# Tuning a nanobody against a thioredoxin-like protein

A cysteine, set in a loop just after two prolines, is the landmark of this site on a thioredoxin-like fold domain-containing protein from Desulfofundulus. The binder is a nanobody, a single antibody domain with three variable loops, CDR1 to CDR3, on a supporting framework.

Target sequence: MGKRVNILIFGTTPPCQKCLQAEKEARQAAARFPPGEVAVEKQDALSETGQKYGIVITPAVVMNGRVVSAGRLLKEPELVELIRKEMGD

Starting nanobody: QVQLVETGGGLVQAGGSLRLSCATSGFILSEYDTGWYRQAPGKERELVASIDDDGDTYYADSVKGRFTISRDNAKNTISLEMNSLKPDDTAVYYCNIQNNLILGRDNWGQGTQVTVSS

Predicted starting complex, target first:
């Protein structure tokens, strides 16, 4: 997976305020990379996928199958660095 | 046992004001993000305003400058001051815990109806 990064943003339905901001930050971070290299998808934390990762506090961020944050808002600069690390930079 | 109970709704003319109150119990209010939501007929429930555990507040664009959320930890109360009300603000208003799935998802109250007439 080292060349493409898939980001799942877990939130509630209806979304919490920090959940909305987490999605915004992630999409802004992804826009810093060439098209097709970073994908962002929003998921409900109570979905089957959210339960698989044990998400009980939102927002939560899963990057290529690894939980990188739960309950803490990741801002764009930190997300860019995490994405670069995941890519192998 | 977590409870959140909404009061203060009513019928008001456009341009008027209302203050909603949310009585909380069963959790330590200052430790959680909480917010006010609303649901108009035929629409999904939406976040209107929130206050986090640090006391920072956030508002939907449609209510910025008109609504104010506040929290009184000693009285276990969350309030929503609504000014310059518009007919589009007509909805059932709910309060809840935002970001804890164990405590917040199943504790929606009955809500309080706000109706803004032209």
């Amino acid at each position: 997976m080292g060349k493409r990064v898939n980001i799942l943003i877990f939130g509630t339905t209806p979304p919490c305020q920090k959940c909305l901001q987490a999605e915004k930050e992630a999409r802004q971070a992804a826009a810093r990379f060439p098209p097709g290299e970073v994908a962002v998808e929003k998921q409900d934390a109570l979905s089957e996928t959210g339960q698989k990762y044990g998400i009980v506090i939102t927002p939560a961020v899963v990057m290529n199958g690894r939980v990188v944050s739960a309950g803490r808002l990741l801002k764009e600069p930190e997300l860019v660095e995490l994405i670069r690390k995941e890519m192998g930079d | 046992q977590v409870q959140l109970v909404e009061t203060g709704g009513g019928l008001v003319q456009a341009g008027g004001s209302l203050r909603l109150s949310c009585a909380t119990s069963g959790f330590i209010l200052s430790e959680y993000d909480t917010g006010w939501y609303r649901q108009a007929p035929g629409k999904e429930r939406e976040l209107v305003a929130s206050i986090d555990d640090d006391g920072d507040t956030y508002y939907a664009d449609s209510v910025k400058g008109r609504f104010t959320i506040s929290r009184d930890n000693a009285k276990n109360t969350i309030s929503l001051e609504m000014n310059s009300l518009k007919p589009d603000d007509t909805a059932v208003y709910y309060c809840n815990i935002q970001n804890n799935l164990i405590l917040g998802r199943d504790n929606w109250g009955q809500g309080t109806q706000v109706t803004v007439s032209s």

Every structure and outcome here is a computer prediction, not a measurement. Numbering runs sequentially along each chain rather than following an antibody scheme. Each candidate is made from and compared with the working design, the best so far, and substitutions are always in the nanobody.

## D33T and D53S

These substitutions remove negative charges from CDR1 and CDR2. The starting nanobody has no reliable placement on the target, so neither aspartate has a known partner. Does the pair do anything to binding?

Result: Yes, it weakens predicted binding and is dropped. The placement remains uncertain, leaving no contacts to explain the loss.

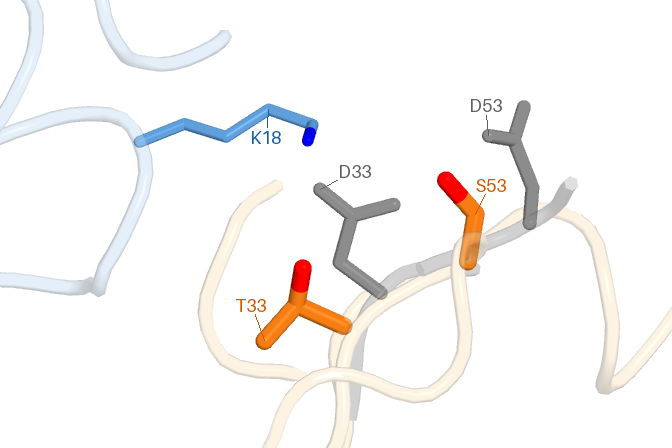
D33T and D53S near target K18, with old side chains in gray, new ones in orange and target residues in blue. Only one of the repeated predictions is pictured each time, with dashes for its possible hydrogen bonds; the text goes by what most predictions agree on, which may be fewer bonds.

## N99G

N99 lies in CDR3, its contacts likewise unknown. Does removing its side chain leave binding intact?

Result: Yes, and predicted binding improves greatly. N99G enters the working design. The nanobody now has a defined position, with G99 hydrogen-bonded to target T58, backbone to backbone. Glycine's small size and flexibility probably let the two chains approach closely.

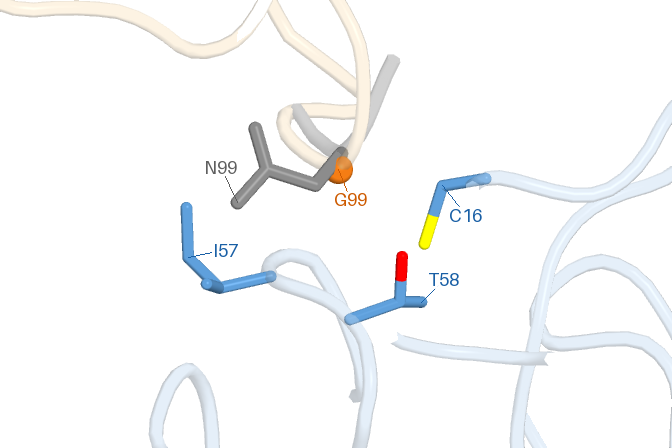
N99G with target C16, I57 and T58.

## R105A

R105, in CDR3, rests against target L46. Shortened to alanine, does it make the nanobody bind more or less avidly?

Result: Apparently neither; predicted binding looks unchanged, and R105 stays. A105 makes no lasting contact with the target, which suggests that the arginine's contact contributes little.

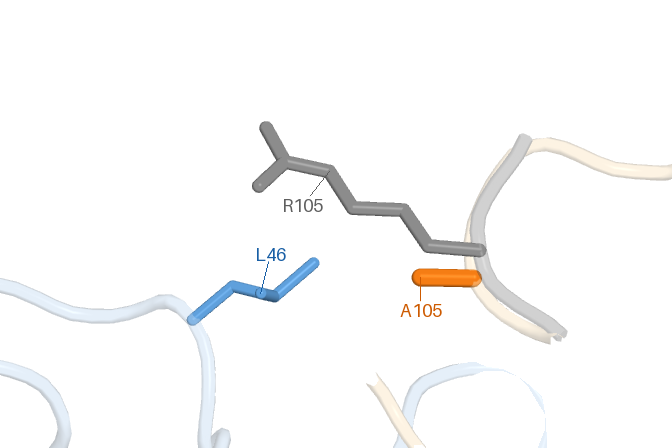
R105A with target L46.

## Y58F and N100G

The nanobody's Y58, in CDR2, lies against target Q17, while N100, in CDR3, grazes target V56 and I57. One loses its hydroxyl, the other its whole side chain. Would you call this a gain or a loss?

Result: Seemingly a loss in modelled binding, so neither is kept. F58 still meets Q17, and G100 only brushes target V56, I57 and T58, but the nanobody's I102 loses its contact with V56. A second glycine may loosen CDR3, though the two effects cannot be separated.

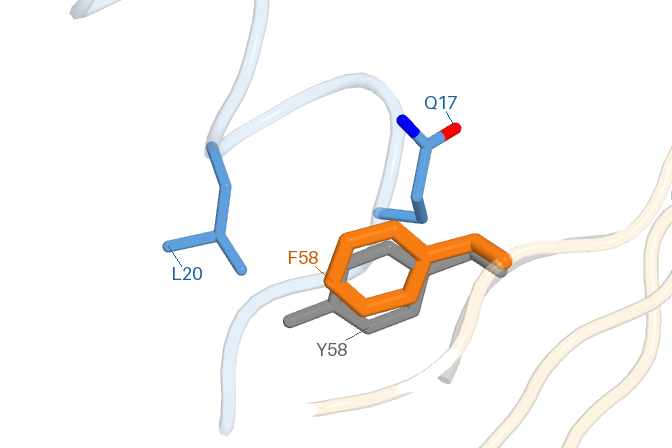
Y58F with target Q17 and L20.

## G99S

G99 pairs its backbone with that of target T58, and serine adds a small polar side chain. True or false: G99S makes a weaker binder?

Result: True, it is predicted to be weaker, and glycine stays. S99 keeps the backbone pairing and even adds hydrogen bonding to T58, so the contacts do not explain the loss. Perhaps a side chain crowds this spot or strains the loop.

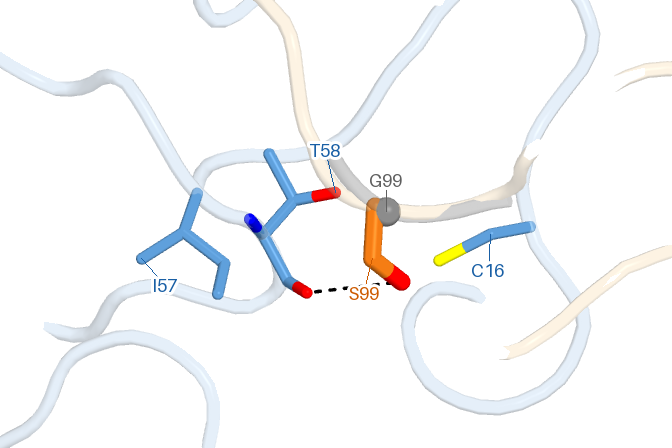
G99S with target C16, I57 and T58.

## S50N and L101Y

S50, in CDR2, just reaches target Q17. L101, in CDR3, nestles among target T12, A45, L46 and V56 and forms a backbone hydrogen bond with V56. Is there any benefit from enlarging both?

Result: None. The pair is a predicted liability and is set aside. N50 meets Q17 more fully, and the nanobody's Q98 bonds to that residue's backbone. However, Y101 keeps only L46 and V56, without the backbone bond, and the nanobody's D52 loses its salt bridge to target K18. The ring may fit this hydrophobic patch poorly, but S50N could share the blame.

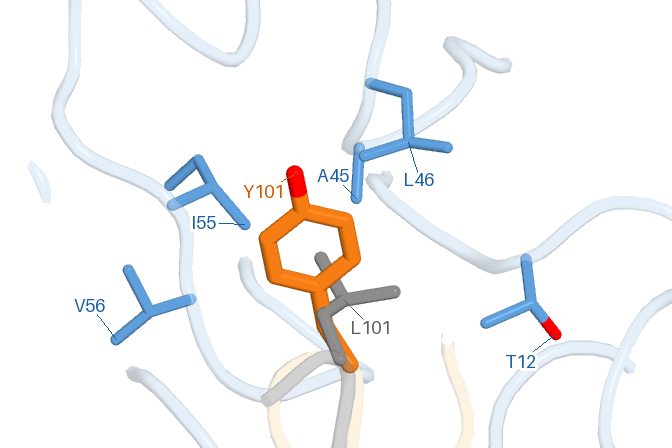
L101Y with target T12, A45, L46, I55 and V56.

## T34V

T34, in CDR1, has no persistent contact with the target. Does swapping its hydroxyl for a methyl group affect binding at all?

Result: Not really; the prediction is neutral, and T34 stays. Valine has much the same shape and also stays clear of the target.

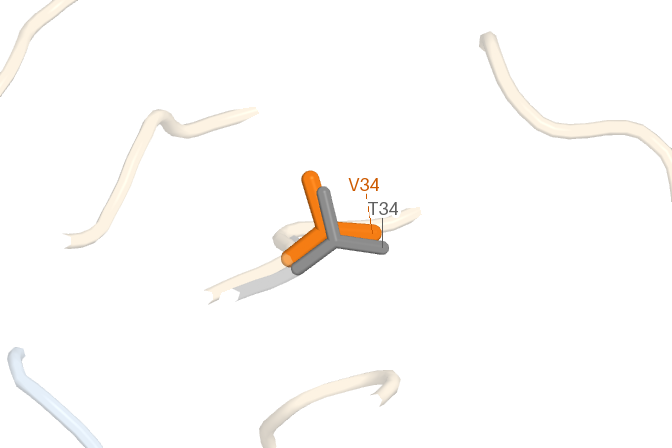
T34V, with no target residue close enough to draw.

## I102E

I102, in CDR3, leans on target V56. Does a negatively charged glutamate here leave binding intact?

Result: Yes, it is essentially untouched in the model, and the working design stands. E102 only skims V56, so close hydrophobic contact here appears dispensable.

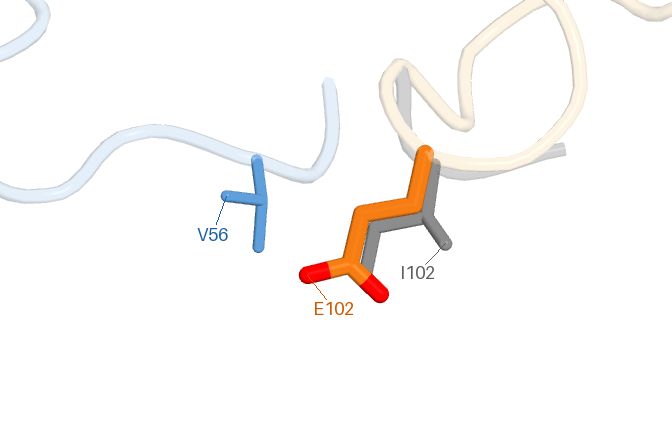
I102E with target V56.

## I102V

Valine trims one carbon from the same isoleucine beside target V56. Does the nanobody then bind more or less avidly?

Result: Apparently neither; computed binding holds level, and I102 remains. V102 preserves the contact. Since keeping it and mostly losing it fare alike, this position seems tolerant.

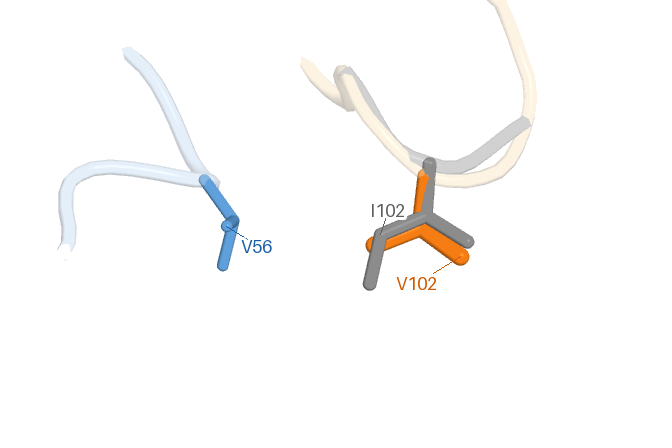
I102V with target V56.

## D52E

D52, in CDR2, lies against target K18 and forms a salt bridge with it. Glutamate carries the same charge on a longer arm. In your view, is that a gain or a loss?

Result: Seemingly a wash for predicted binding, so D52 stays. E52 touches K18 without the salt bridge, while the nanobody's S50 settles against target Q17 and Q98 bonds to the Q17 backbone. These changes may offset one another, or the bridge may matter little.

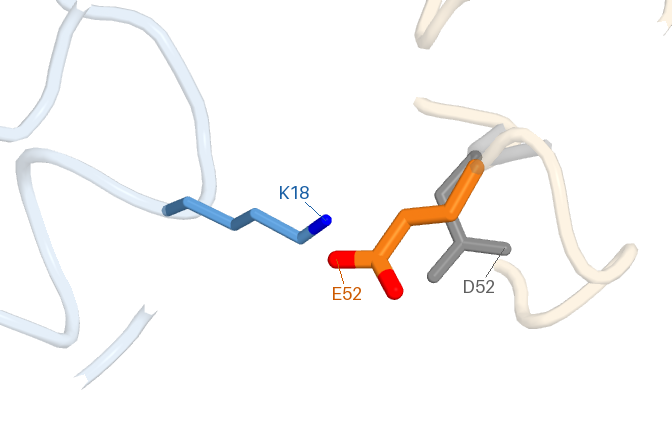
D52E with target K18.

## G104F

G104, in CDR3, makes no regular contact with the target. True or false: a bulky phenylalanine here weakens binding?

Result: False, the predicted binding is far stronger, and G104F joins the working design. F104 covers target T12, T13 and P14. Aromatic rings sit well against proline, and burying this surface probably drives the gain.

Other contacts adjust too. The nanobody's S50 and Q98 hydrogen-bond to target Q17, and Y58 reaches target L20. Meanwhile L47 leaves Q17, I102 leaves target V56, and D52 gives up its salt bridge to target K18.

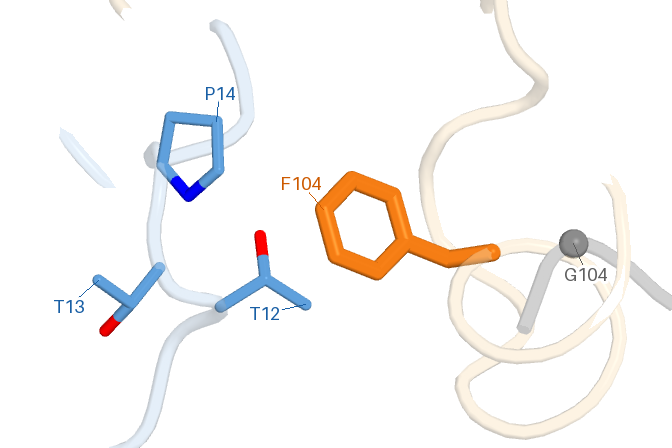
G104F with target T12, T13 and P14.

## G99Y

G99 now hydrogen-bonds through its backbone to target T58, including that residue's own backbone. Is there any benefit from placing a tyrosine here?

Result: None. It is a severe predicted liability, and glycine stays. Y99 keeps the backbone pairing, presses against target C16 and K18, and bonds to the K18 backbone. The nanobody's L47 and L101 also gain contacts. Yet S50 and Q98 lose their hydrogen bonds to target Q17, and D53 loses a salt bridge to K18. The ring seems to make room for itself at its neighbors' expense.

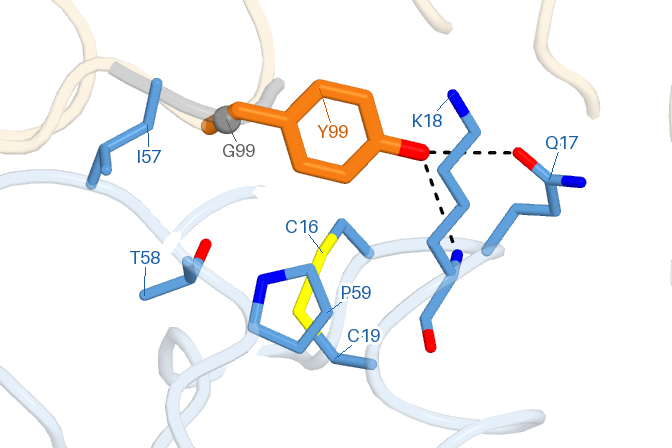
G99Y with target C16, Q17, K18, C19, I57, T58 and P59.

## D52T and F104G

The nanobody's D52 rests against target K18, and F104 covers target T12, T13 and P14. Do threonine and glycine in their places do anything to binding?

Result: Yes, they sharply weaken predicted binding and are discarded. T52 hardly reaches K18, and G104 has no steady partner. The nanobody's L47, L101 and I102 regain earlier contacts, while S50, Y58 and G99 each lose some. Losing the ring is the likely main cause, since adding it alone helped so much, though D52T is untested by itself.

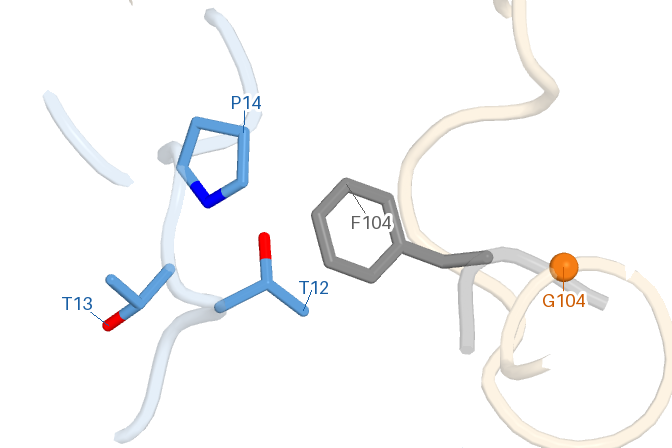
F104G with target T12, T13 and P14.

## D52E and G99A

This candidate lengthens D52, beside target K18, and adds a methyl group to G99, the backbone partner of target T58. Does binding survive intact?

Result: No, modelled binding is badly impaired, and neither is kept. Both positions retain their contacts, and the nanobody's L47 gains target C16 and Q17. However, D53 loses its salt bridge to K18, and Q98 its bond to the Q17 backbone. D52E alone was neutral in an earlier working design, so suspicion falls on alanine, in line with the other side chains tried at position 99.

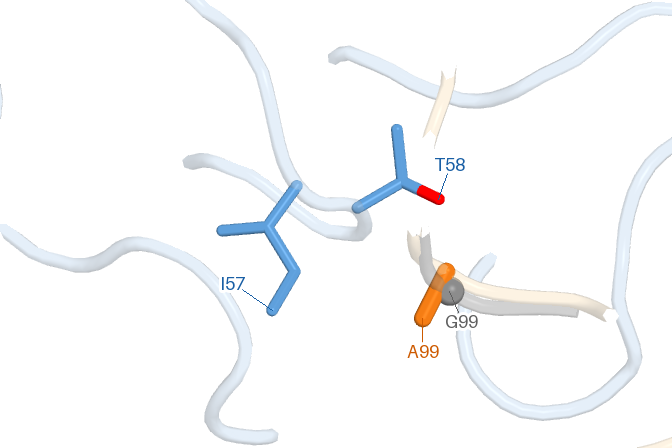
G99A with target I57 and T58.

## N100A and L101N

In CDR3, N100 lightly touches target V56, while L101 fits against target A45, L46 and V56 and bonds to the V56 backbone. With alanine and asparagine in their places, does the nanobody bind more or less avidly?

Result: Far less avidly, the model suggests, so the working design stands. The nanobody shifts on the target. Both new residues make only glancing contacts around V56, and the backbone bond is gone. S50 also loses its hydrogen bond to target Q17, Y58 leaves target L20, and F104 leaves target T12. A polar amide probably cannot replace leucine on this greasy patch, although N100A may contribute.

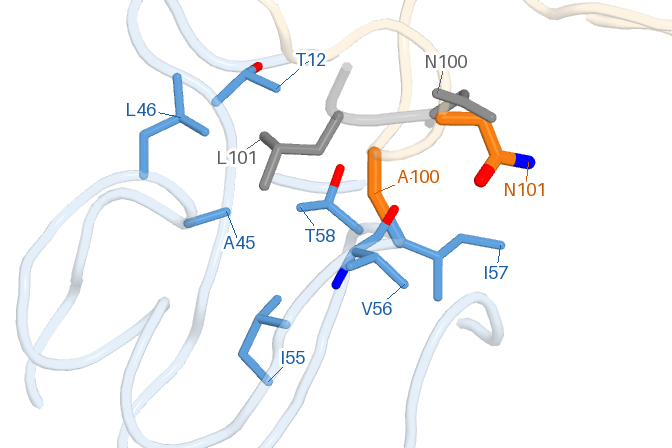
N100A and L101N with target T12, A45, L46, I55, V56, I57 and T58.

## S50V

The nanobody's S50 touches target Q17 and hydrogen-bonds to it, a bond valine's side chain cannot make. Would you judge S50V a gain or a loss?

Result: Seemingly neither in the prediction, and S50 stays. V50 still lies against Q17, while the nanobody's Y58 parts from target L20. Neither that contact nor the hydrogen bond appears essential.

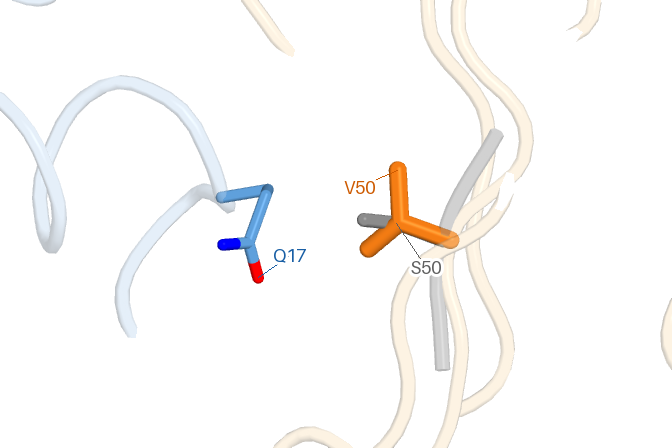
S50V with target Q17.

## Y58R and L101I

The nanobody's Y58 lies across target Q17 and L20. L101 meets target A45, L46 and V56, with its backbone bonded to V56. True or false: arginine and isoleucine in their places make a weaker binder?

Result: False, it is predicted to be stronger, and both are carried forward. I101 preserves leucine's contacts and backbone bond, while R58 touches Q17 but not L20. The nanobody's L47 returns to Q17, and D53 loses its salt bridge to target K18. Isoleucine may fit more snugly, but the contacts offer no clear explanation, and neither substitution can take sole credit.

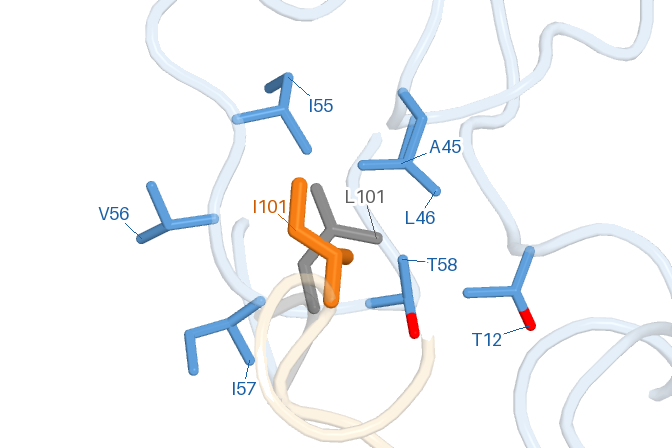
L101I with target T12, A45, L46, I55, V56, I57 and T58.

## The final design

The best design carries Y58R, N99G, L101I and G104F. It has a confidently modelled interface and is predicted to bind far better than the starting nanobody.

Final nanobody: QVQLVETGGGLVQAGGSLRLSCATSGFILSEYDTGWYRQAPGKERELVASIDDDGDTRYADSVKGRFTISRDNAKNTISLEMNSLKPDDTAVYYCNIQGNIILFRDNWGQGTQVTVSS

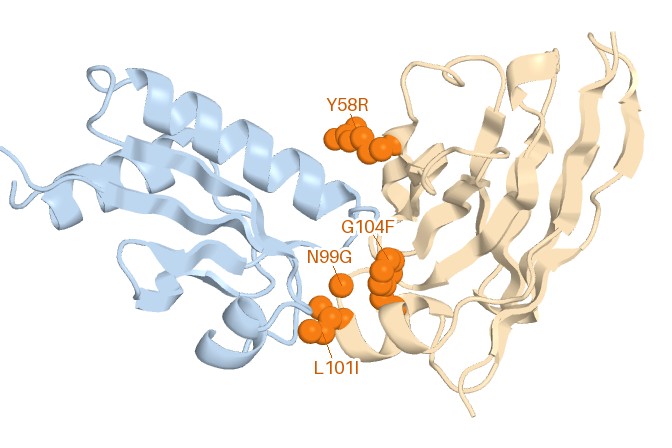
The whole final complex, with the target in pale blue, the nanobody in pale orange and side chains that differ from the start as orange spheres.

## What this target wants

The predictions favor a CDR3 with glycine at position 99, pairing with the backbone of target T58. They favor a branched hydrophobic residue at 101, isoleucine or leucine, against target A45, L46 and V56 with a backbone bond to V56. At 104 they favor a phenylalanine ring over target T12, T13 and P14.

Other nanobody residues surround this core, though their individual worth is mostly untested. Framework Y37, R45 and W108 enclose target P14, and Y37 bonds to the backbone of target P15. Q98 touches target C16 and bonds to the backbone of target Q17, whose other partners are L47, S50 and R58. D33 forms a salt bridge with target K18. Positions 34, 50, 52, 102 and 105 tolerate the single substitutions tried.

The predictions argue against any side chain at 99, even one that adds hydrogen bonds, and against removing the ring at 104. Tyrosine and asparagine at 101 also look unfavorable, though each is tested only alongside another substitution.